The starting design is a 74-residue minibinder of four helices, set against a bacterial DNA-binding helix-turn-helix protein.

Target: MDQLTDVLVAISHPSRRAIIGKLAESGPTRFTDIAKQFDVALNAVTKHLKLLERAGLINREKQGREVLISFKAEPLREVAGWMHEYERFWNERLDQFERYFKEKKK

Starting binder: SSEVRRLIDEIFEGELARKSRKRVRRIVRKYADIMDDEDAEIARQMLSRLDRIERAFSSGSEEDIKAAVAFMRQ

This is the structural model for those sequences.
């Protein structure tokens, strides 16, 4: 229902952007290795991963006693599509505003 | 990765808002001699709307982003 909002909230923080960038580059990664790589307390990493998971940007997968975190790109593609539509909306409004003055000047 | 960078630049770094404000100001300058008070108010509302959206995303606050998304859908 609010996937657009969840994705935008999830990527609003530089640390969360860095986490998904690394996951996209490296593939599935252990939870504890994420904490080491970003020099962040484990409780902070947990909060970041919950917001990323809520947005559908990561999966958790249990392998034995380890939890692997992997990146999912599809929600980002959907939000990028929405941003392109919003950009078109603004361009149309500005086109109409300028056309109004061109006609008024006649 | 480039999709993420573009999204960040457009919404969180304010590129869309900056480009759009620049265009609004250019229109105002070009047609200033025939703009009435109602025309000027529309331009001010466009600039205010763009500023409100840019501020919300730059804050990083979940509440502000939620409100901005709702506002953008109006």

The binder's first and fourth helices lie against the target's N-terminal region and the stretch from Leu76 to Glu87. Its middle helices follow the target's helical face from Trp90 to Lys105. All structures and binding effects here are computed, not measured. Each trial mutates the best binder so far, called the parent; mutated residues are the binder's, and the partners they touch are the target's.

## Trial 1

Problem: Binder Val4 touches target Leu76, Ile8 touches Arg17, and Arg73 grazes Asp2 and Leu4. Does V4L/I8V/R73Q push predicted affinity up or down?

Solution: Up, and this becomes the parent. Binder Leu4 now reaches target Ile11, Arg17 and Ile20 as well, while Val8 and Gln73 keep the old partners. Fuller hydrophobic packing may explain the gain, though no mutation is tested alone.

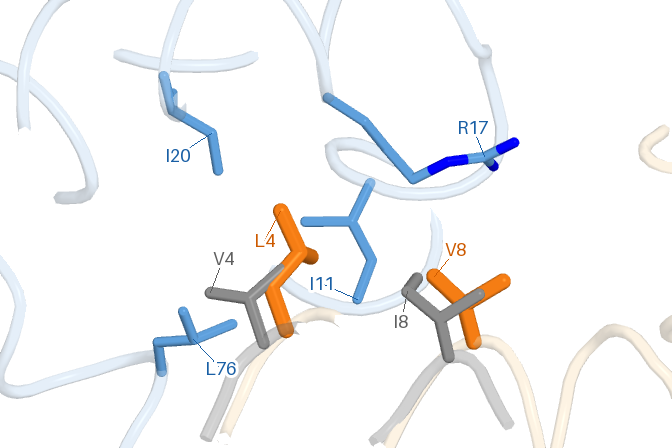
V4L/I8V beside target Ile11, Arg17, Ile20 and Leu76, with old side chains gray, new ones orange and target residues blue. Only one of the repeated predictions is pictured each time, with dashes for its possible hydrogen bonds; the text follows the consensus of the predictions, so the two can differ.

## Trial 2

Problem: Binder Leu7 rests on target Ile11, Leu76, Val79, Ala80 and Met83, Glu10 on Met83 near Glu87, and Val69 on Leu4. How would predicted binding shift with L7R/E10D/V69I?

Solution: It would likely weaken. Ile69 gains contacts, but Asp10 has no steady partner and Arg7 only hydrogen-bonds to Ala80's backbone. A charged residue probably suits this hydrophobic patch poorly.

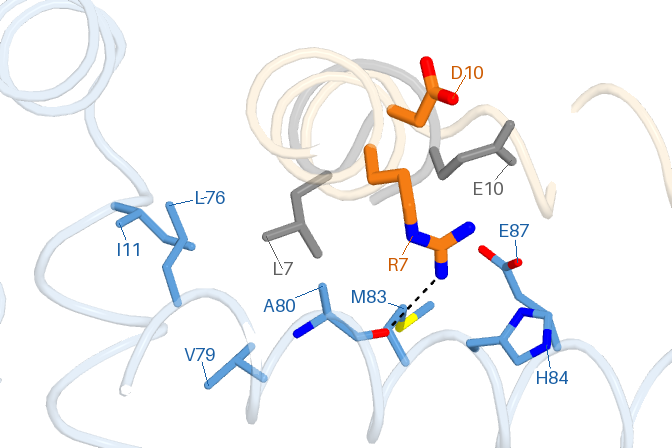
L7R/E10D near target Leu76, Ala80, Met83 and Glu87.

## Trial 3

Problem: Binder Leu4 meets target Ile11, Arg17, Ile20 and Leu76, Val24 meets Leu94, and Phe57 meets Leu8. Does L4H/V24L/F57I weaken or strengthen modelled binding?

Solution: It weakens it. His4 touches only Phe71 and Leu76, Leu24 adds Phe97, and Ile57 switches to Trp82. The more polar histidine may fit badly, but the mutations cannot be separated.

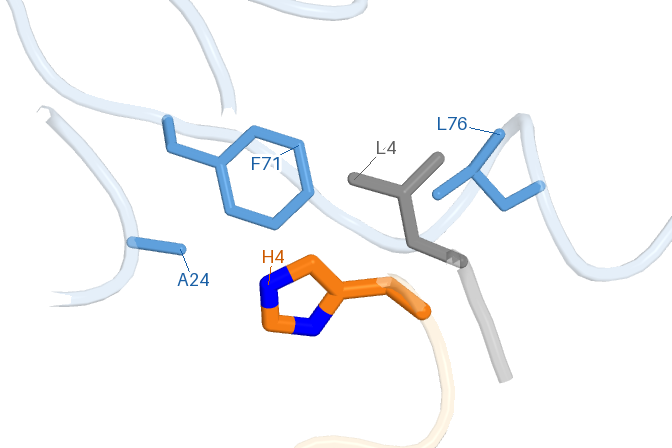
L4H near target Phe71 and Leu76, with the old binder laid onto the new pose.

## Trial 4

Problem: Binder Leu7 covers the target patch from Leu76 to Met83, plus Ile11. Would you expect L7N to raise or lower affinity?

Solution: The prediction is lower. Asn7 merely brushes Ala80 and Met83, and binder Leu4 loses target Ile11 and Arg17. A small polar amide apparently cannot replace leucine's packing.

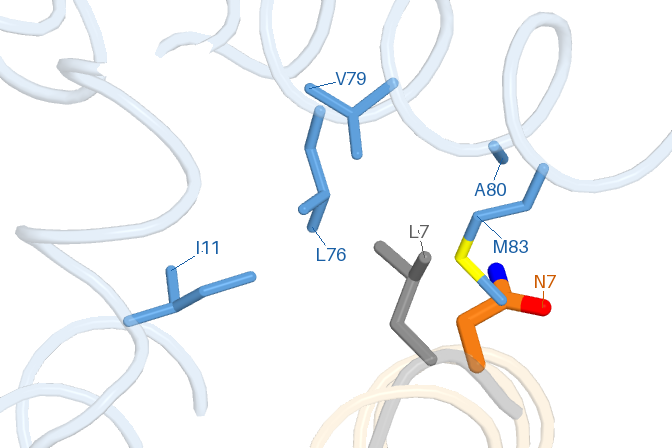
L7N near target Ile11, Leu76, Val79, Ala80 and Met83.

## Trial 5

Problem: Binder Arg6 touches target Met83 and hydrogen-bonds to His84. How would R6Q shift predicted binding?

Solution: Probably not at all, so the parent stays. Gln6 keeps the hydrogen bond, suggesting that the charge is dispensable.

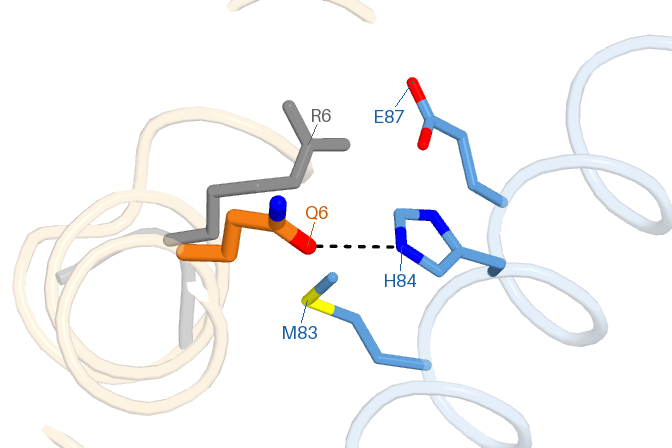
R6Q near target Met83, His84 and Glu87.

## Trial 6

Problem: Binder Phe12 lies against target Leu8, Ile11 and Ser12. Does F12L weaken or strengthen computed binding?

Solution: It weakens it. Leu12 keeps Ile11 and reaches Arg17 but leaves Leu8 and Ser12, and binder Leu4 again loses Ile11 and Arg17. The broad ring probably covers this surface better.

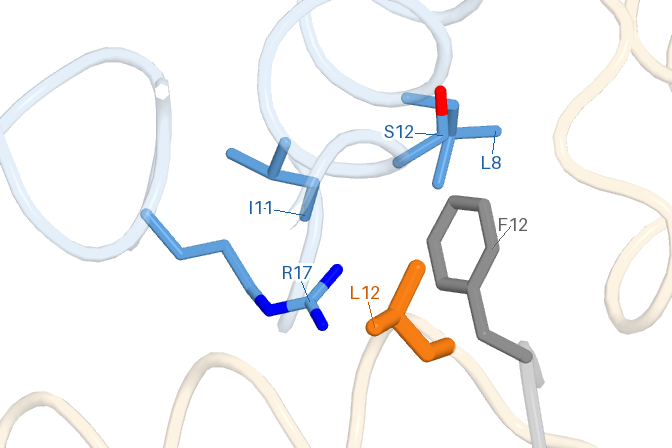
F12L near target Leu8, Ile11, Ser12 and Arg17.

## Trial 7

Problem: Binder Tyr31 contacts target Glu98, Phe101 and Lys105. Does Y31H move predicted affinity up or down?

Solution: Neither, it seems, and the parent stays. His31 touches only Phe101, so the other contacts may matter little.

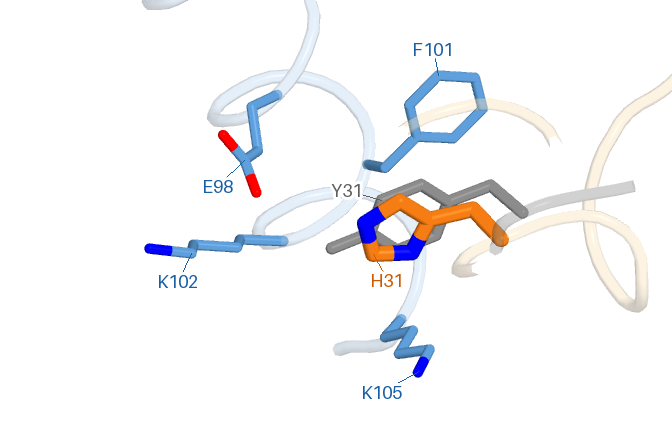
Y31H near target Glu98, Phe101 and Lys105.

## Trial 8

Problem: Binder Glu10 touches target Met83. Arg23 forms salt bridges with Asp95 and Glu98 and, like Val24, touches Leu94. What would E10A/R23K/V24K do to modelled binding?

Solution: It would likely weaken greatly. Ala10 keeps Met83, but Lys23 loses the Glu98 bridge, and Lys24 puts a charge against hydrophobic Leu94. Either lysine could be costly; neither is tested alone.

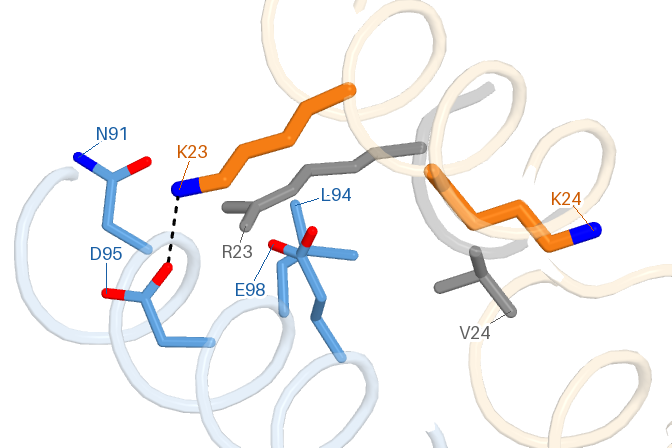
R23K/V24K near target Leu94, Asp95 and Glu98.

## Trial 9

Problem: Binder Ser20 only skims target Trp90 and Leu94. Does S20L weaken or strengthen predicted binding?

Solution: It strengthens it, giving a new parent. Leu20 sits against Trp90, and binder Arg23 gains hydrogen bonding to target Asn91. Leucine probably covers a nonpolar surface that serine left open.

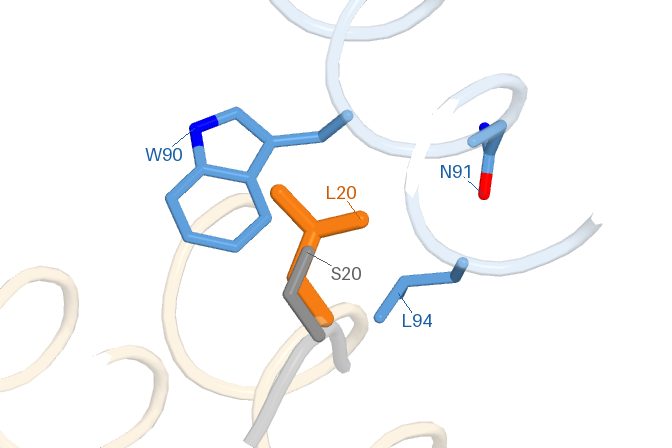
S20L near target Trp90, Asn91 and Leu94.

## Trial 10

Problem: In this parent, binder Tyr31 touches target Glu98 and Phe101. Would Y31F send predicted affinity up or down?

Solution: Neither way, so it is not kept. Phe31 adds Lys102 and Lys105 without benefit, and the hydroxyl seems unnecessary.

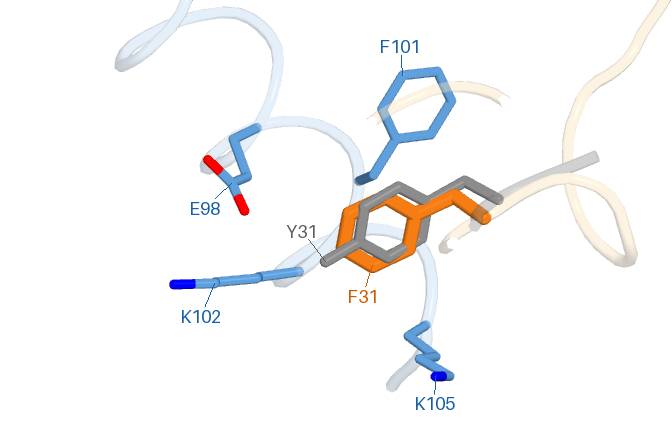
Y31F near target Glu98, Phe101, Lys102 and Lys105.

## Trial 11

Problem: Binder Ile11 leans on target Met83. How would I11L shift computed binding?

Solution: Probably very little, and the parent stays. Leu11 makes the same contact, so either branching pattern appears to serve.

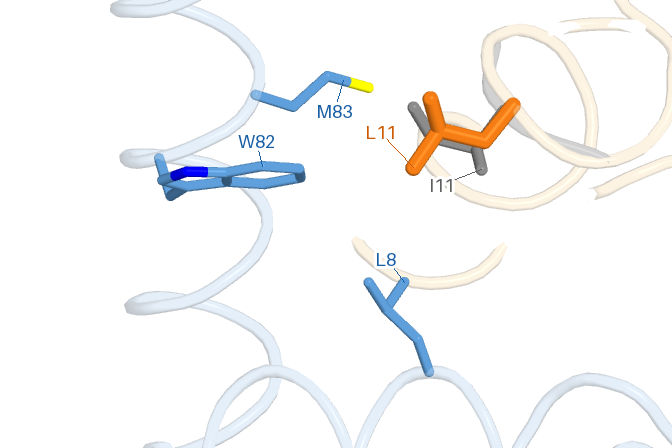
I11L near target Leu8, Trp82 and Met83.

## Trial 12

Problem: The binder's loop residue Ile34 touches target Phe101, Lys104 and Lys105, with a backbone hydrogen bond to Lys104. Does I34V weaken or strengthen modelled binding?

Solution: Neither; it holds steady and is not adopted. Val34 preserves all these contacts, so the extra carbon seems unneeded.

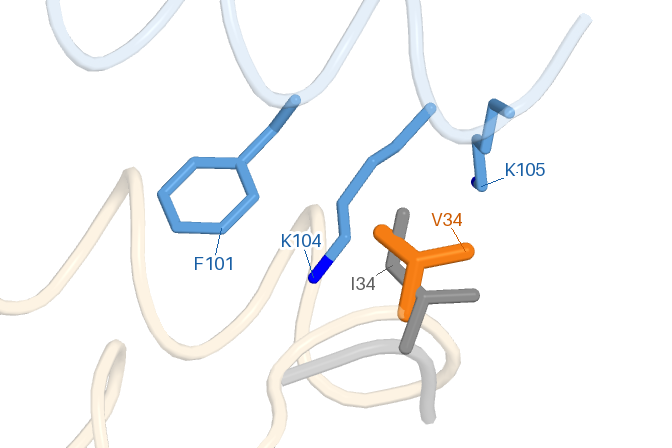
I34V near target Phe101, Lys104 and Lys105.

## Trial 13

Problem: Binder Phe12 meets target Leu8, Ile11 and Ser12, Lys19 pairs with Glu87, and Ile65 meets Leu8 and Val9. Does F12Y/K19R/I65V push predicted affinity up or down?

Solution: Neither, apparently, so the parent stays. All three keep their partners, and Tyr12 adds a hydrogen bond to Leu8's backbone. Retaining the ring probably preserves the packing that leucine lost.

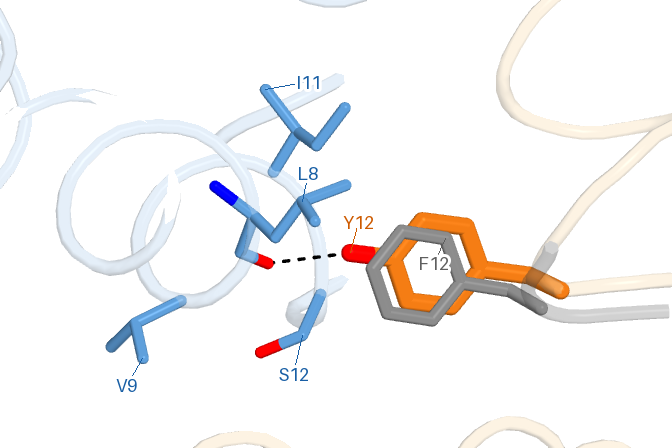
F12Y near target Leu8, Ile11 and Ser12.

## Trial 14

Problem: Binder Leu7 contacts target Ile11, Val79, Ala80 and Met83, Arg49 contacts Trp90, and Ile65 contacts Leu8 and Val9. How would predicted binding respond to L7F/R49Q/I65V?

Solution: It would likely weaken. Gln49 adds a hydrogen bond to Arg93 and Val65 keeps its partners, but Phe7 retains only Ala80 and Met83. Binder Leu4 also loses Ile11 and Arg17. The ring may be too bulky, though it is not tested alone.

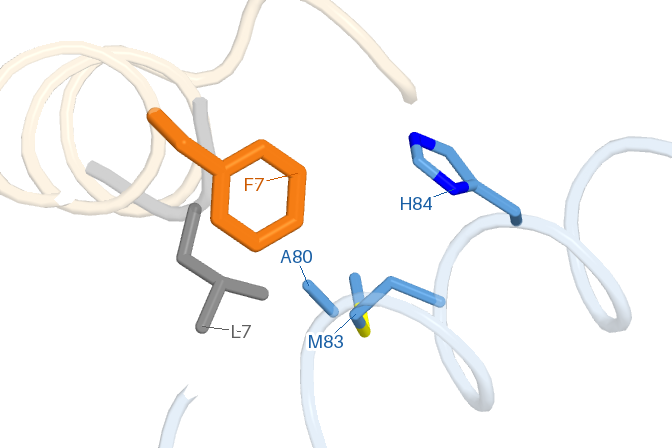
L7F near target Ala80, Met83 and His84, with the old binder laid onto the new pose.

## Trial 15

Problem: Binder Leu16 touches target Glu87. Does L16M weaken or strengthen computed binding?

Solution: Neither, and the parent stands. Met16 also reaches Tyr86, but that contact evidently adds little.

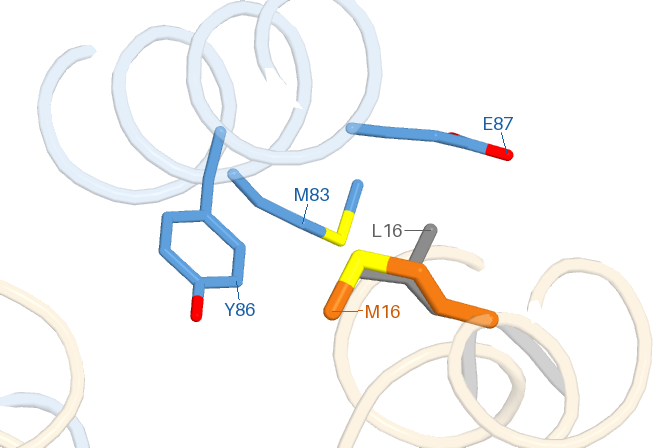
L16M near target Met83, Tyr86 and Glu87.

## Trial 16

Problem: Binder Lys19 forms a salt bridge with target Glu87. Would K19R alone raise or lower predicted affinity?

Solution: Neither, it seems, so lysine stays. Arg19 keeps the bridge, suggesting that either positive side chain will do.

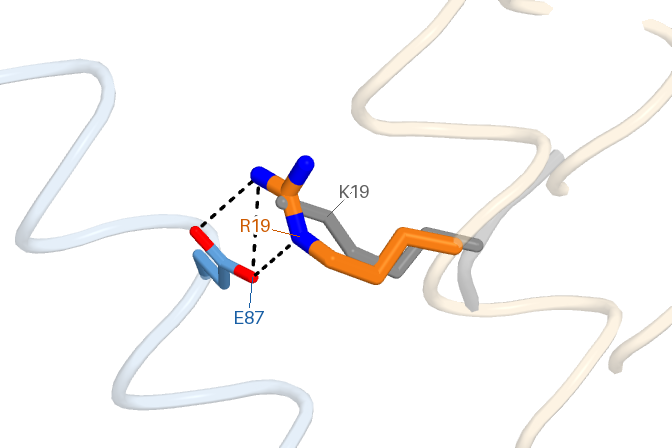
K19R beside target Glu87.

## Trial 17

Problem: Binder Tyr31 touches target Glu98 and Phe101, Ile34 touches Phe101, Lys104 and Lys105, and Gly60 grazes Ser12. How would Y31H/I34V/G60N shift modelled binding?

Solution: Probably not noticeably, and the parent stays. His31 trades Glu98 for a hydrogen bond to Lys105, Val34 leaves Phe101, and Asn60 remains marginal. These edges appear forgiving.

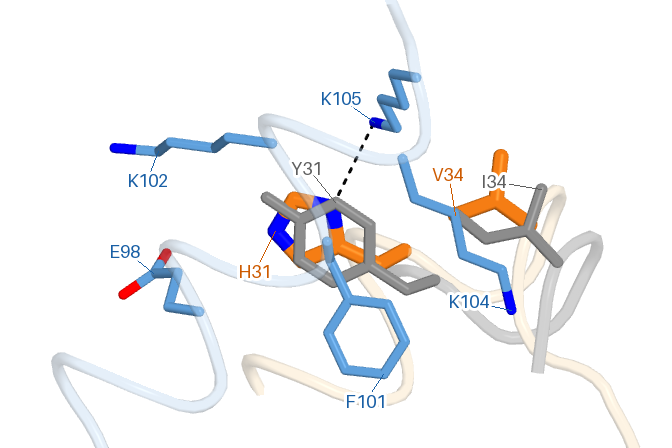
Y31H/I34V near target Glu98, Phe101, Lys104 and Lys105.

## Trial 18

Problem: Binder Glu3 touches target Arg77 and Ala80, Asp36 pairs with Lys104, and Glu62 pairs with Arg54 while touching Val9. Does E3L/D36E/E62R weaken or strengthen predicted binding?

Solution: Neither, so none is kept. Leu3 meets Leu76 and Arg77, and Glu36 keeps its bridge. Arg62 pairs with Asp6, perhaps offsetting repulsion from Arg54.

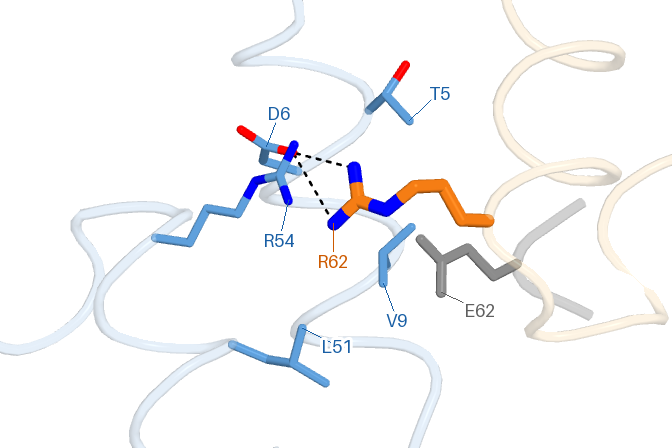
E62R near target Asp6, Val9 and Arg54.

## Trial 19

Problem: Binder Tyr31 rests on target Glu98 and Phe101. With Leu20 now in the parent, does Y31H push predicted affinity up or down?

Solution: Again neither. His31 keeps only Phe101, a contact shared by every ring tried here and perhaps sufficient.

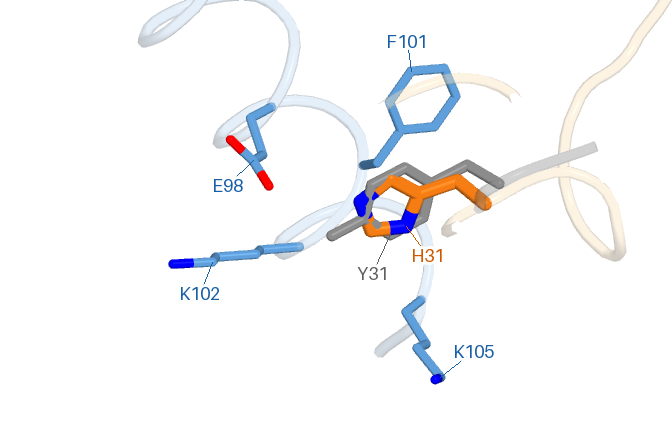
Y31H near target Glu98 and Phe101.

## The resulting design

The best design comes from trial 9 and carries V4L/I8V/S20L/R73Q. It is predicted to bind better than the start, with a confidently modelled interface.

Final binder: SSELRRLVDEIFEGELARKLRKRVRRIVRKYADIMDDEDAEIARQMLSRLDRIERAFSSGSEEDIKAAVAFMQQ

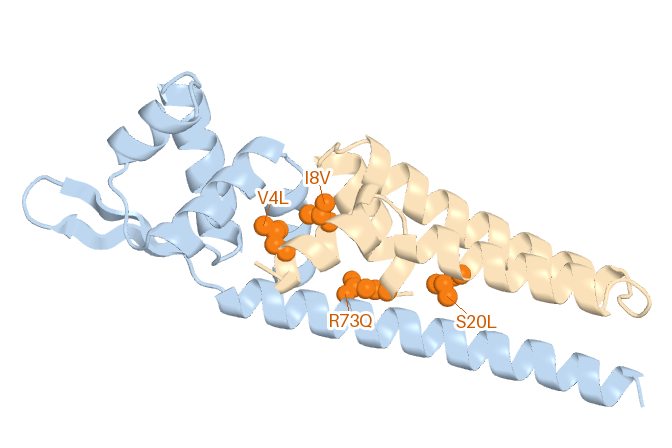
The whole final complex, target pale blue and binder pale orange, with side chains that differ from the start as orange spheres.

## What this target wants

The predictions favor a closely fitted hydrophobic first helix. That means binder Leu4 against target Ile11, Arg17, Ile20 and Leu76, binder Leu7 against Val79, Ala80 and Met83, and an aromatic ring at binder position 12 over target Leu8. Every design predicted to lose Leu4's contacts with Ile11 and Arg17 fares worse.

On the second helix, they favor binder Leu20 against target Trp90, and keeping Arg23 beside Asp95 and Glu98 with nonpolar Val24 on Leu94. Binder positions 6, 11, 16, 19, 31 and 34 tolerate the modest substitutions tried, without predicted gain.

The predictions argue against asparagine at binder position 7 and leucine at 12. On evidence from combined mutations only, they also discourage arginine or phenylalanine at 7, histidine at 4, and lysines at 23 and 24.